# Redesigning a nanobody against a Staphylococcus aureus pathogenicity island protein

The surface this nanobody covered ran from a largely hydrophobic patch, formed by strands and a helix, past a second helix to a C-terminal tail that mixed isoleucines with lysines and arginines. It belonged to a pathogenicity island protein from Staphylococcus aureus. All structures and outcomes described here were model predictions, not experimental measurements.

Target sequence: MRKQVIITKTVVGWYNIKDTQHNLMLNIPPKVFEHYFPDVSKDVQVACLEMDLSKITEIKIRKR

Starting nanobody: QVQLVESGGGSVQAGGSLRLSCAASGYISSNQIFAWFRQAPGKGDERVAVIIRAFGVTNYADSVKGRFTISQDNAKNTVYLQMNSLKPEDTALYYCASAQLRDYEEDIDNWGQGTQVTVSS

Structure prediction before any mutation:
């Protein structure tokens, strides 16, 4: 599921991923963002990109 | 802490449909994940479906693809599992679980008591 999104960083380095057409937002820490989207520059502050958001569903969820 | 209450389980004949609900309460974050798991008699837990609350991105176990649909109603903080074309092999305790995108591997933060689904031939 590729979407056009706007990426911003917060002052603490977390990423906001926004779908401006649907007013949706995902806020995630840098290690999660960098794991799933390694091709995006770590120096980005604001960018408009096309991303495959389905990669995030590869997260492993474990019973403790 | 998110609290989860499942409902909608029951008995149905093969080929039938059921819709499970998972009502979530407490703090629900922008990076929230919900999932449905099931535990069949004598088997371990299987992750049936996952939804990432932001963007509604979903994935499914191969055993249920094309038959089950996970969805959400964010106004009601409720996650659903629509189960169609049910088979006796789908008989299990179904429970929903919550986690957050804090890491690329996560432990479940909480899960509900579960709701029984029984499919008879």

Residues are numbered sequentially along each chain, not by an antibody scheme. At the outset, the binder's CDR2 loop lay against the hydrophobic patch, while CDR3 reached the helix bearing the target's K31 and followed the tail. Each design was made from the best one so far, called the reference. Changes are always in the binder, and the residues they contact are the target's.

## Y104→L

The binder's Y104, in CDR3, rested against the target's H35 and Y36 and shared a backbone hydrogen bond with K60. Variant Y104→L had higher predicted affinity than the starting design and became the reference.

Leucine lay against K31, V32 and H35, without the K60 bond, and the binder's D107 gained a salt bridge to the target's R64. Leucine's shape probably suited this helix face better than the aromatic ring did.

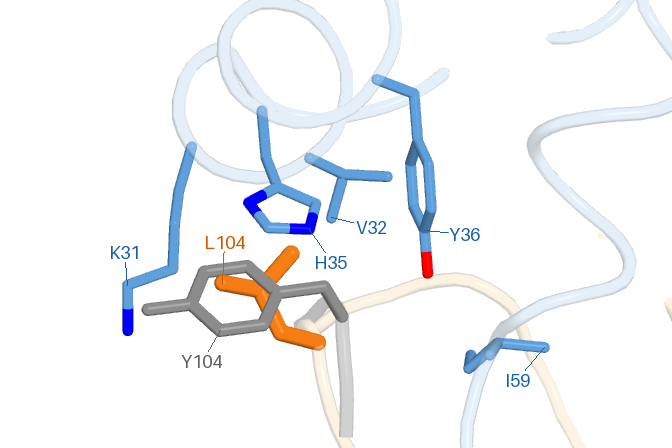
Y104→L beside the target's K31, V32, H35 and Y36, with the old side chain gray, the new one orange and target residues blue. Here and below, any dashes link polar atoms that lie close in one sampled model; the text goes by what most predictions agree on, which may be fewer bonds.

## V57→Q + E105→R

In CDR2, V57 touched the target's L53, S54 and T57, while E105 in CDR3 touched K60 and formed a salt bridge with R62. The binder bearing V57→Q + E105→R was predicted to engage the target far less tightly than the reference, and was dropped.

It could not be placed reliably on the target. Arginine may have been repelled by the basic tail, although the polar glutamine could also have contributed.

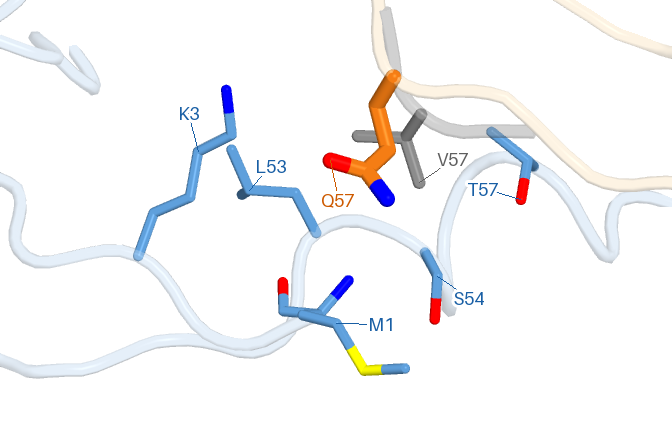
V57→Q with the target's L53, S54 and T57.

## S30→G + I108→V

S30, in CDR1, only grazed the target's M25, L26 and N27. I108, in CDR3, lay against R62 and K63 and shared a backbone hydrogen bond with R62. The S30→G + I108→V form performed on a par with the reference in the prediction, so the reference stayed.

Glycine remained peripheral, and valine lost the packing but kept the hydrogen bond. The backbone at 108 may have mattered more than the side chain.

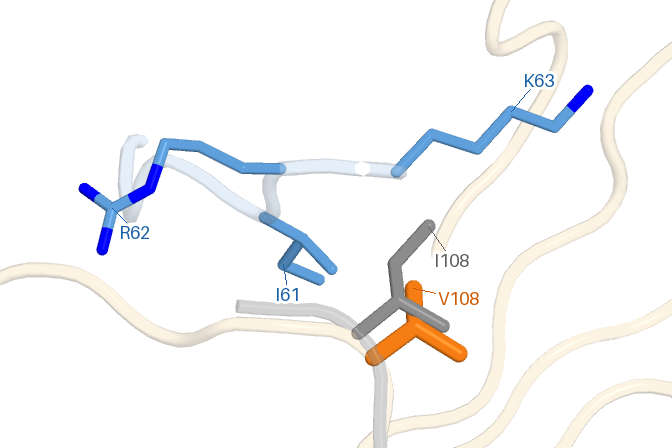
I108→V with the target's I61, R62 and K63.

## A54→G + L101→M

A54, in CDR2, touched the target's L26, and L101, in CDR3, sat among L26, I28, I56 and I59. Introduced together, A54→G + L101→M were a large setback for predicted binding and were discarded.

Glycine lost L26, methionine traded I28 for V32, and the binder's I33 and E106 lost the target's I59. Both new residues were more flexible, which may have loosened the hydrophobic fit.

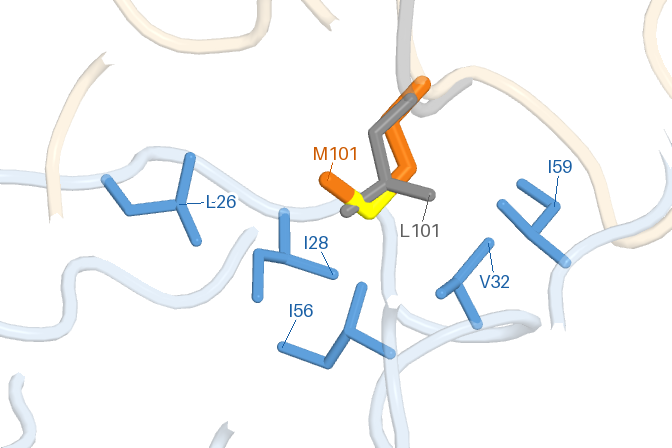
L101→M among the target's L26, I28, V32, I56 and I59.

## L104→G + E106→V

L104 lay against the target's K31, V32 and H35. E106, also in CDR3, touched I59 and made backbone hydrogen bonds with K60 and R62. There was reason to expect that L104→G + E106→V would make binding much weaker, and the pair was set aside.

No dependable binding position emerged. Removing the leucine side chain plausibly cost CDR3 its hold on the helix, but this design could not separate the changes.

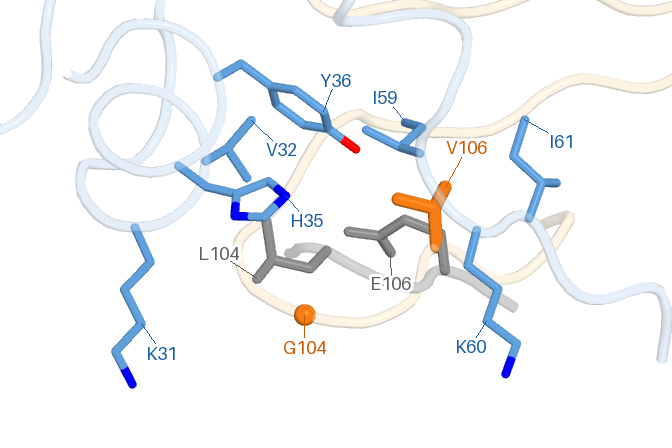
L104→G + E106→V with the target's K31, V32, H35 and I59 to I61.

## G56→L + D103→T

G56, in CDR2, had no consistent contact, whereas D103, in CDR3, formed a salt bridge with the target's K31. Variant G56→L + D103→T had lower computed affinity than the reference and was not kept.

Leucine found no steady partner, and threonine merely brushed V32 and I59. The lost charge pair was a likely cost, though replacing glycine might also have strained CDR2.

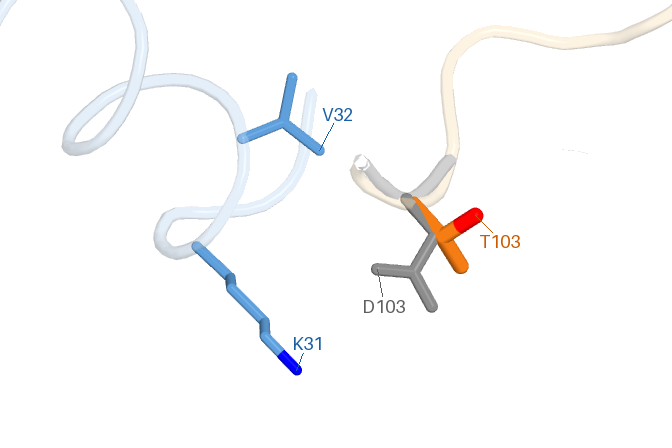
D103→T with the target's K31 and V32.

## S30→F + I52→V

S30 skirted the target's M25 to N27, and I52, in CDR2, touched I56. The binder bearing S30→F + I52→V was modelled as engaging the target less tightly, leaving the reference in place.

Phenylalanine stayed at the margin, valine still reached I56, and the binder's F55 lost the target's K18. These small shifts did not clearly explain the result.

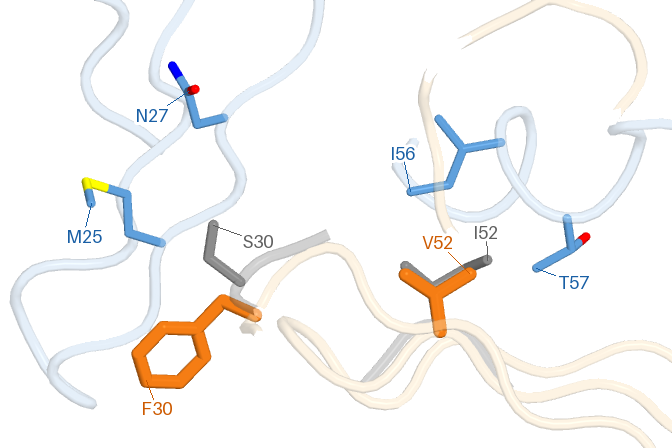
S30→F + I52→V with the target's M25, N27, I56 and T57.

## F55→W

F55, in CDR2, nestled among the target's K3, V5, I17, K18, D19, L24, L26 and L53. The F55→W form was predicted to perform worse than the reference and was dropped.

Tryptophan kept I17, L26 and L53, reached the target's F37 and I56, and formed hydrogen bonds with the I17 backbone and H22. It lost the other contacts, however, suggesting that the larger ring had to sit differently and that new hydrogen bonds did not repay the lost fit.

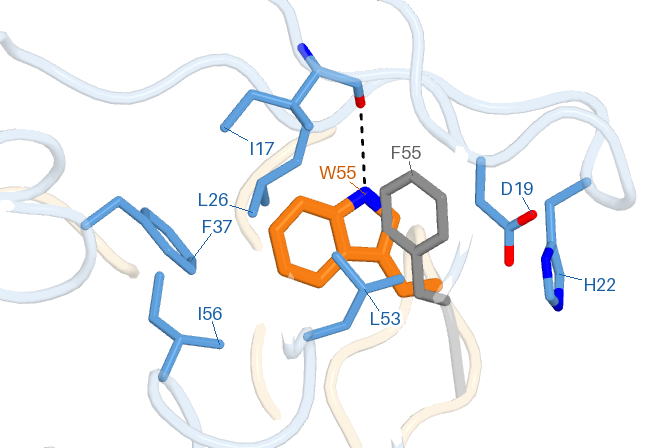
F55→W with the target's I17, H22, L26, F37, L53 and I56.

## I33→E + A54→W

I33, in CDR1, touched the target's I59 and I61, and A54 touched L26. Together, I33→E + A54→W were a major setback for computed binding and went no further.

The model could not settle on a complex. A charge against the isoleucines, or a bulky ring where a methyl group had fitted, could each have been responsible.

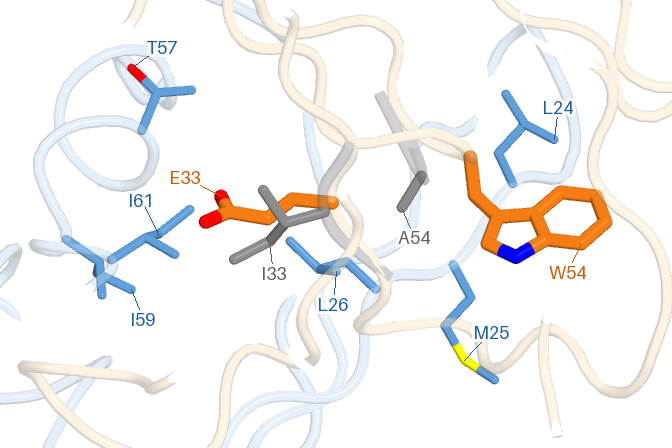
I33→E + A54→W with the target's L24, L26, I59 and I61.

## A99→F + R102→E

These CDR3 residues made only glancing contact, A99 with the target's I61 and R102 with P29 and V32. There was reason to expect weaker binding from A99→F + R102→E, so the reference stood.

Phenylalanine reached I59 and I61, while glutamate stayed marginal. The binder's I33 lost the target's I59, so the ring may have displaced existing packing, though the charge reversal could not be excluded as a cause.

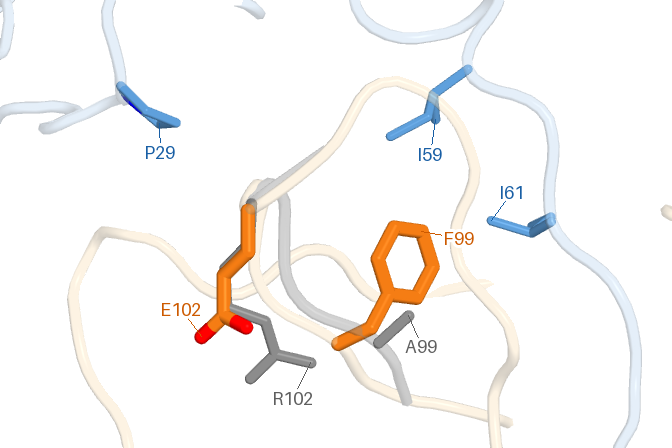
A99→F + R102→E with the target's P29, I59 and I61.

## V57→P + L101→V

V57 touched the target's L53, S54 and T57, and L101 touched L26, I28, I56 and I59. Variant V57→P + L101→V had higher predicted affinity and became the reference.

Proline lay against M1, L53 and T57, and valine retained I28 and I56. The binder's S30 and N31 gained hydrogen bonds to the backbone of the target's M25 and N27. Proline may have stiffened CDR2, or the smaller valine may have let the loops settle, but neither was tested alone.

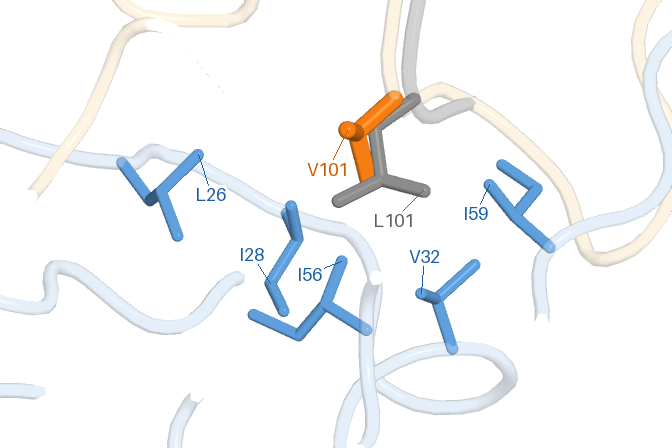
L101→V among the target's L26, I28, V32, I56 and I59.

## T58→L + D107→H

T58, in CDR2, brushed the target's T57, while D107, in CDR3, formed a salt bridge with R62 and touched R64. The binder bearing T58→L + D107→H was predicted to engage far less tightly and was discarded.

Leucine gained packing with L53 and T57, but histidine touched R62 without a salt bridge, and the binder's D45 lost its bridge to the target's K63. Weaker charge pairing with the tail probably outweighed any gain.

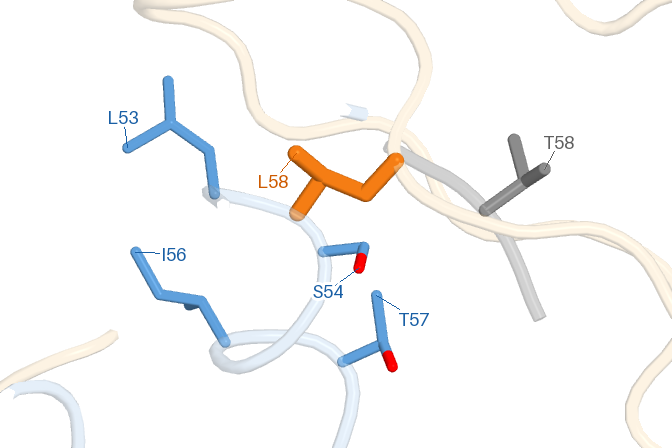
T58→L with the target's L53, S54, I56 and T57.

## E106→V + I108→V

E106 touched the target's I59 and made backbone hydrogen bonds with K60 and R62. I108 lay against I61, R62 and K63, with its own backbone bond to R62. The E106→V + I108→V form performed better in the prediction and became the reference.

V106 kept its backbone bonds and added I61, while V108 retained only faint contact. In the binder's framework, F37 reached the target's I61 and D45 formed a salt bridge with R64. Position 106 faced isoleucines, so a nonpolar residue plausibly suited it even on this basic tail, although the effect of V106 was not isolated.

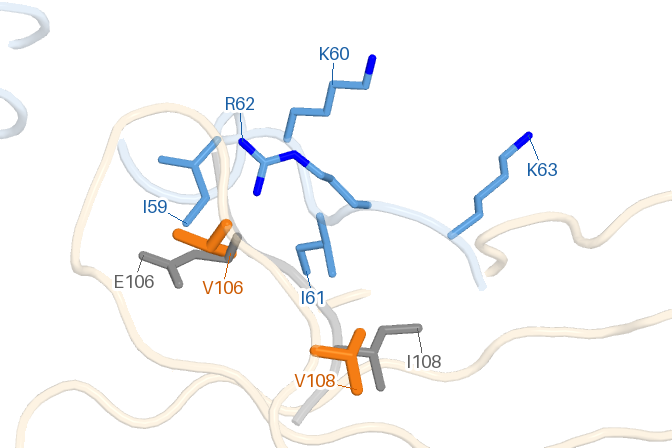
E106→V + I108→V along the target's I59 to K63.

## A54→S + F55→Y

A54 touched the target's L26, and F55 sat among V5, I17, K18, D19, L24, L26 and L53. Adding hydroxyl groups through A54→S + F55→Y was a large setback for modelled binding, and neither was kept.

Serine hydrogen-bonded to the M25 backbone and tyrosine to that of L53, but the ring stayed packed only against L26 and L53. As with tryptophan, polar bonds seemed a poor exchange for phenylalanine's fit.

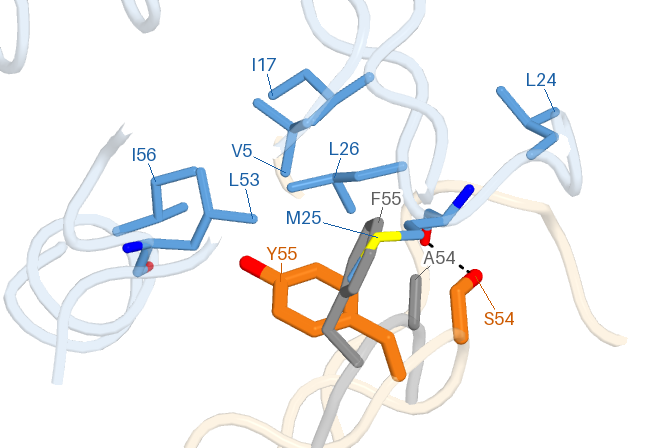
A54→S + F55→Y with the target's I17, M25, L26 and L53.

## I52→F

I52 lay against the target's L26, I56 and T57. There was reason to expect much weaker binding from I52→F, which was dropped.

Phenylalanine traded L26 for I59, while the binder's I33 and F37 lost the target's I59 and I61, respectively. The ring probably crowded a space better shaped for isoleucine.

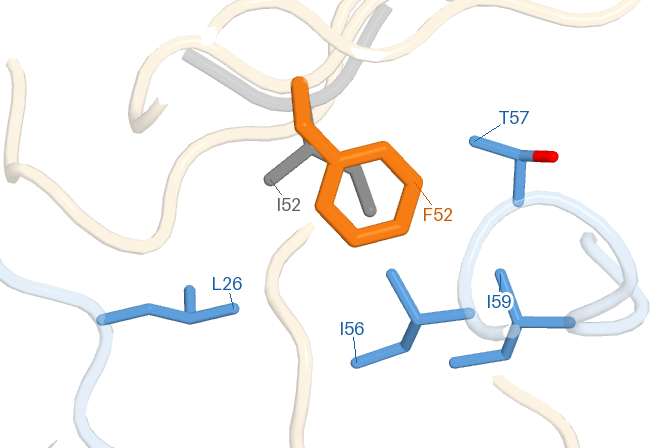
I52→F with the target's L26, I56, T57 and I59.

## P57→A + L104→I

P57 touched the target's M1, L53 and T57. In this reference, L104 touched K31, V32, H35 and Y36 and shared a backbone hydrogen bond with K60. Variant P57→A + L104→I had far lower predicted affinity and was set aside.

Alanine kept only M1. Isoleucine lost V32 and the K60 bond, and exchanged packing with Y36 for a hydrogen bond from its backbone. Both positions appeared to fit less well, so the cost could not be assigned to either.

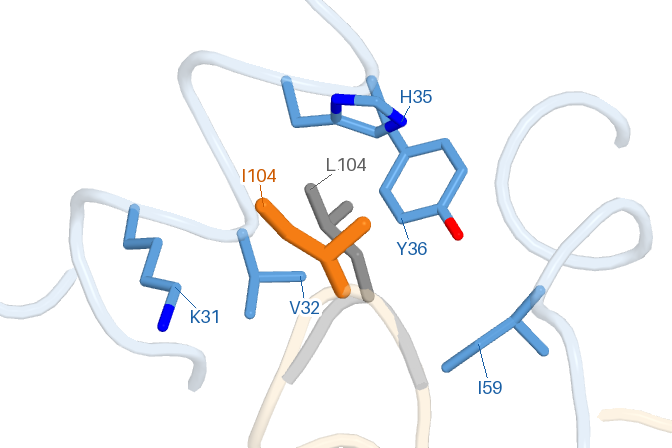
L104→I with the target's K31, V32, H35 and Y36.

## V50→I + L104→G

V50, in CDR2, grazed the target's T57 and I61, while L104 covered the helix from K31 to Y36. The binder bearing V50→I + L104→G was computed to engage far less tightly, and the reference stayed.

Isoleucine made firmer contact with T57 and I61, but glycine only brushed V32, and the binder's D103 no longer rested against the target's K31. With the earlier glycine design, this pointed to the leucine side chain as an anchor.

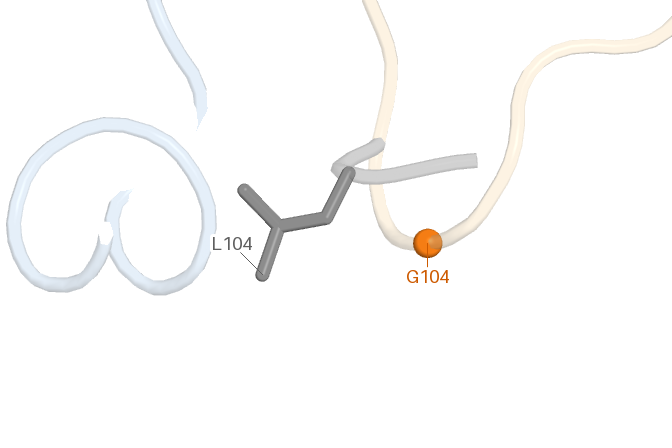
L104→G, with the old binder laid onto the new pose and no target residue near enough to draw.

## D107→Q

D107 rested against the target's R62 and formed a salt bridge with it. The D107→Q form was predicted to perform worse than the reference and was not kept.

Glutamine touched R64 instead, and the binder's D45 switched its salt bridge from the target's R64 to K63. This lone change, consistent with the histidine design, suggested that the negative charge at 107 mattered.

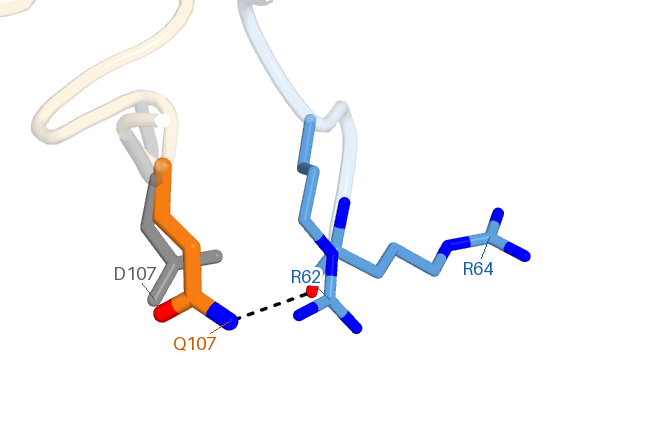
D107→Q with the target's R62 and R64.

## What this target wants from a binder

The best design carried V57→P + L101→V + Y104→L + E106→V + I108→V. It was predicted to bind far better than the starting nanobody, with a confidently modelled interface.

Final sequence: QVQLVESGGGSVQAGGSLRLSCAASGYISSNQIFAWFRQAPGKGDERVAVIIRAFGPTNYADSVKGRFTISQDNAKNTVYLQMNSLKPEDTALYYCASAQVRDLEVDVDNWGQGTQVTVSS

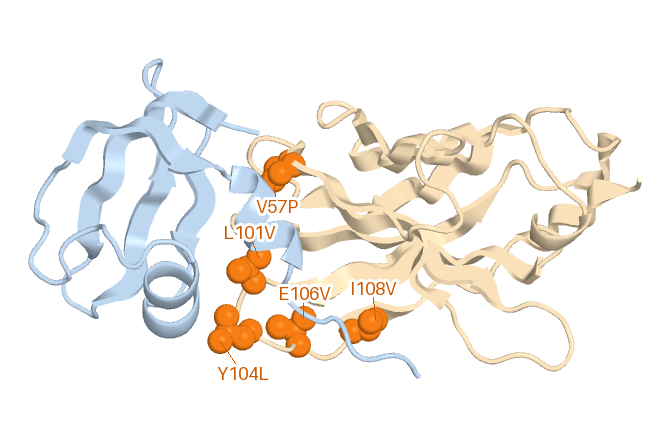
The final complex, with the target pale blue, the binder pale orange and side chains that differ from the start as orange spheres.

On the hydrophobic patch, the predictions favored closely fitting nonpolar side chains. The binder's F55 sat among the target's I17, L24, L26 and L53, supported by the binder's I52, A54, P57 and V101. On the neighboring helix, they favored leucine at 104 and an aspartate at 103 to pair with the target's K31.

Along the tail, they favored backbone hydrogen bonds from CDR3 to the target's K60 and R62, with side chains matched to what each faced. The binder's I33, F37 and V106 covered the target's isoleucines, while its D45, E105 and D107 paired with the arginines. The evidence was clearest at 52, 55, 104 and 107, each of which was changed alone.

The predictions disfavored larger rings at 52 or 55 and loss of the charge at 107. Less directly, they argued against glycine at 104, a positive charge at 105, and polar groups in place of nonpolar packing at 33, 54 or 55.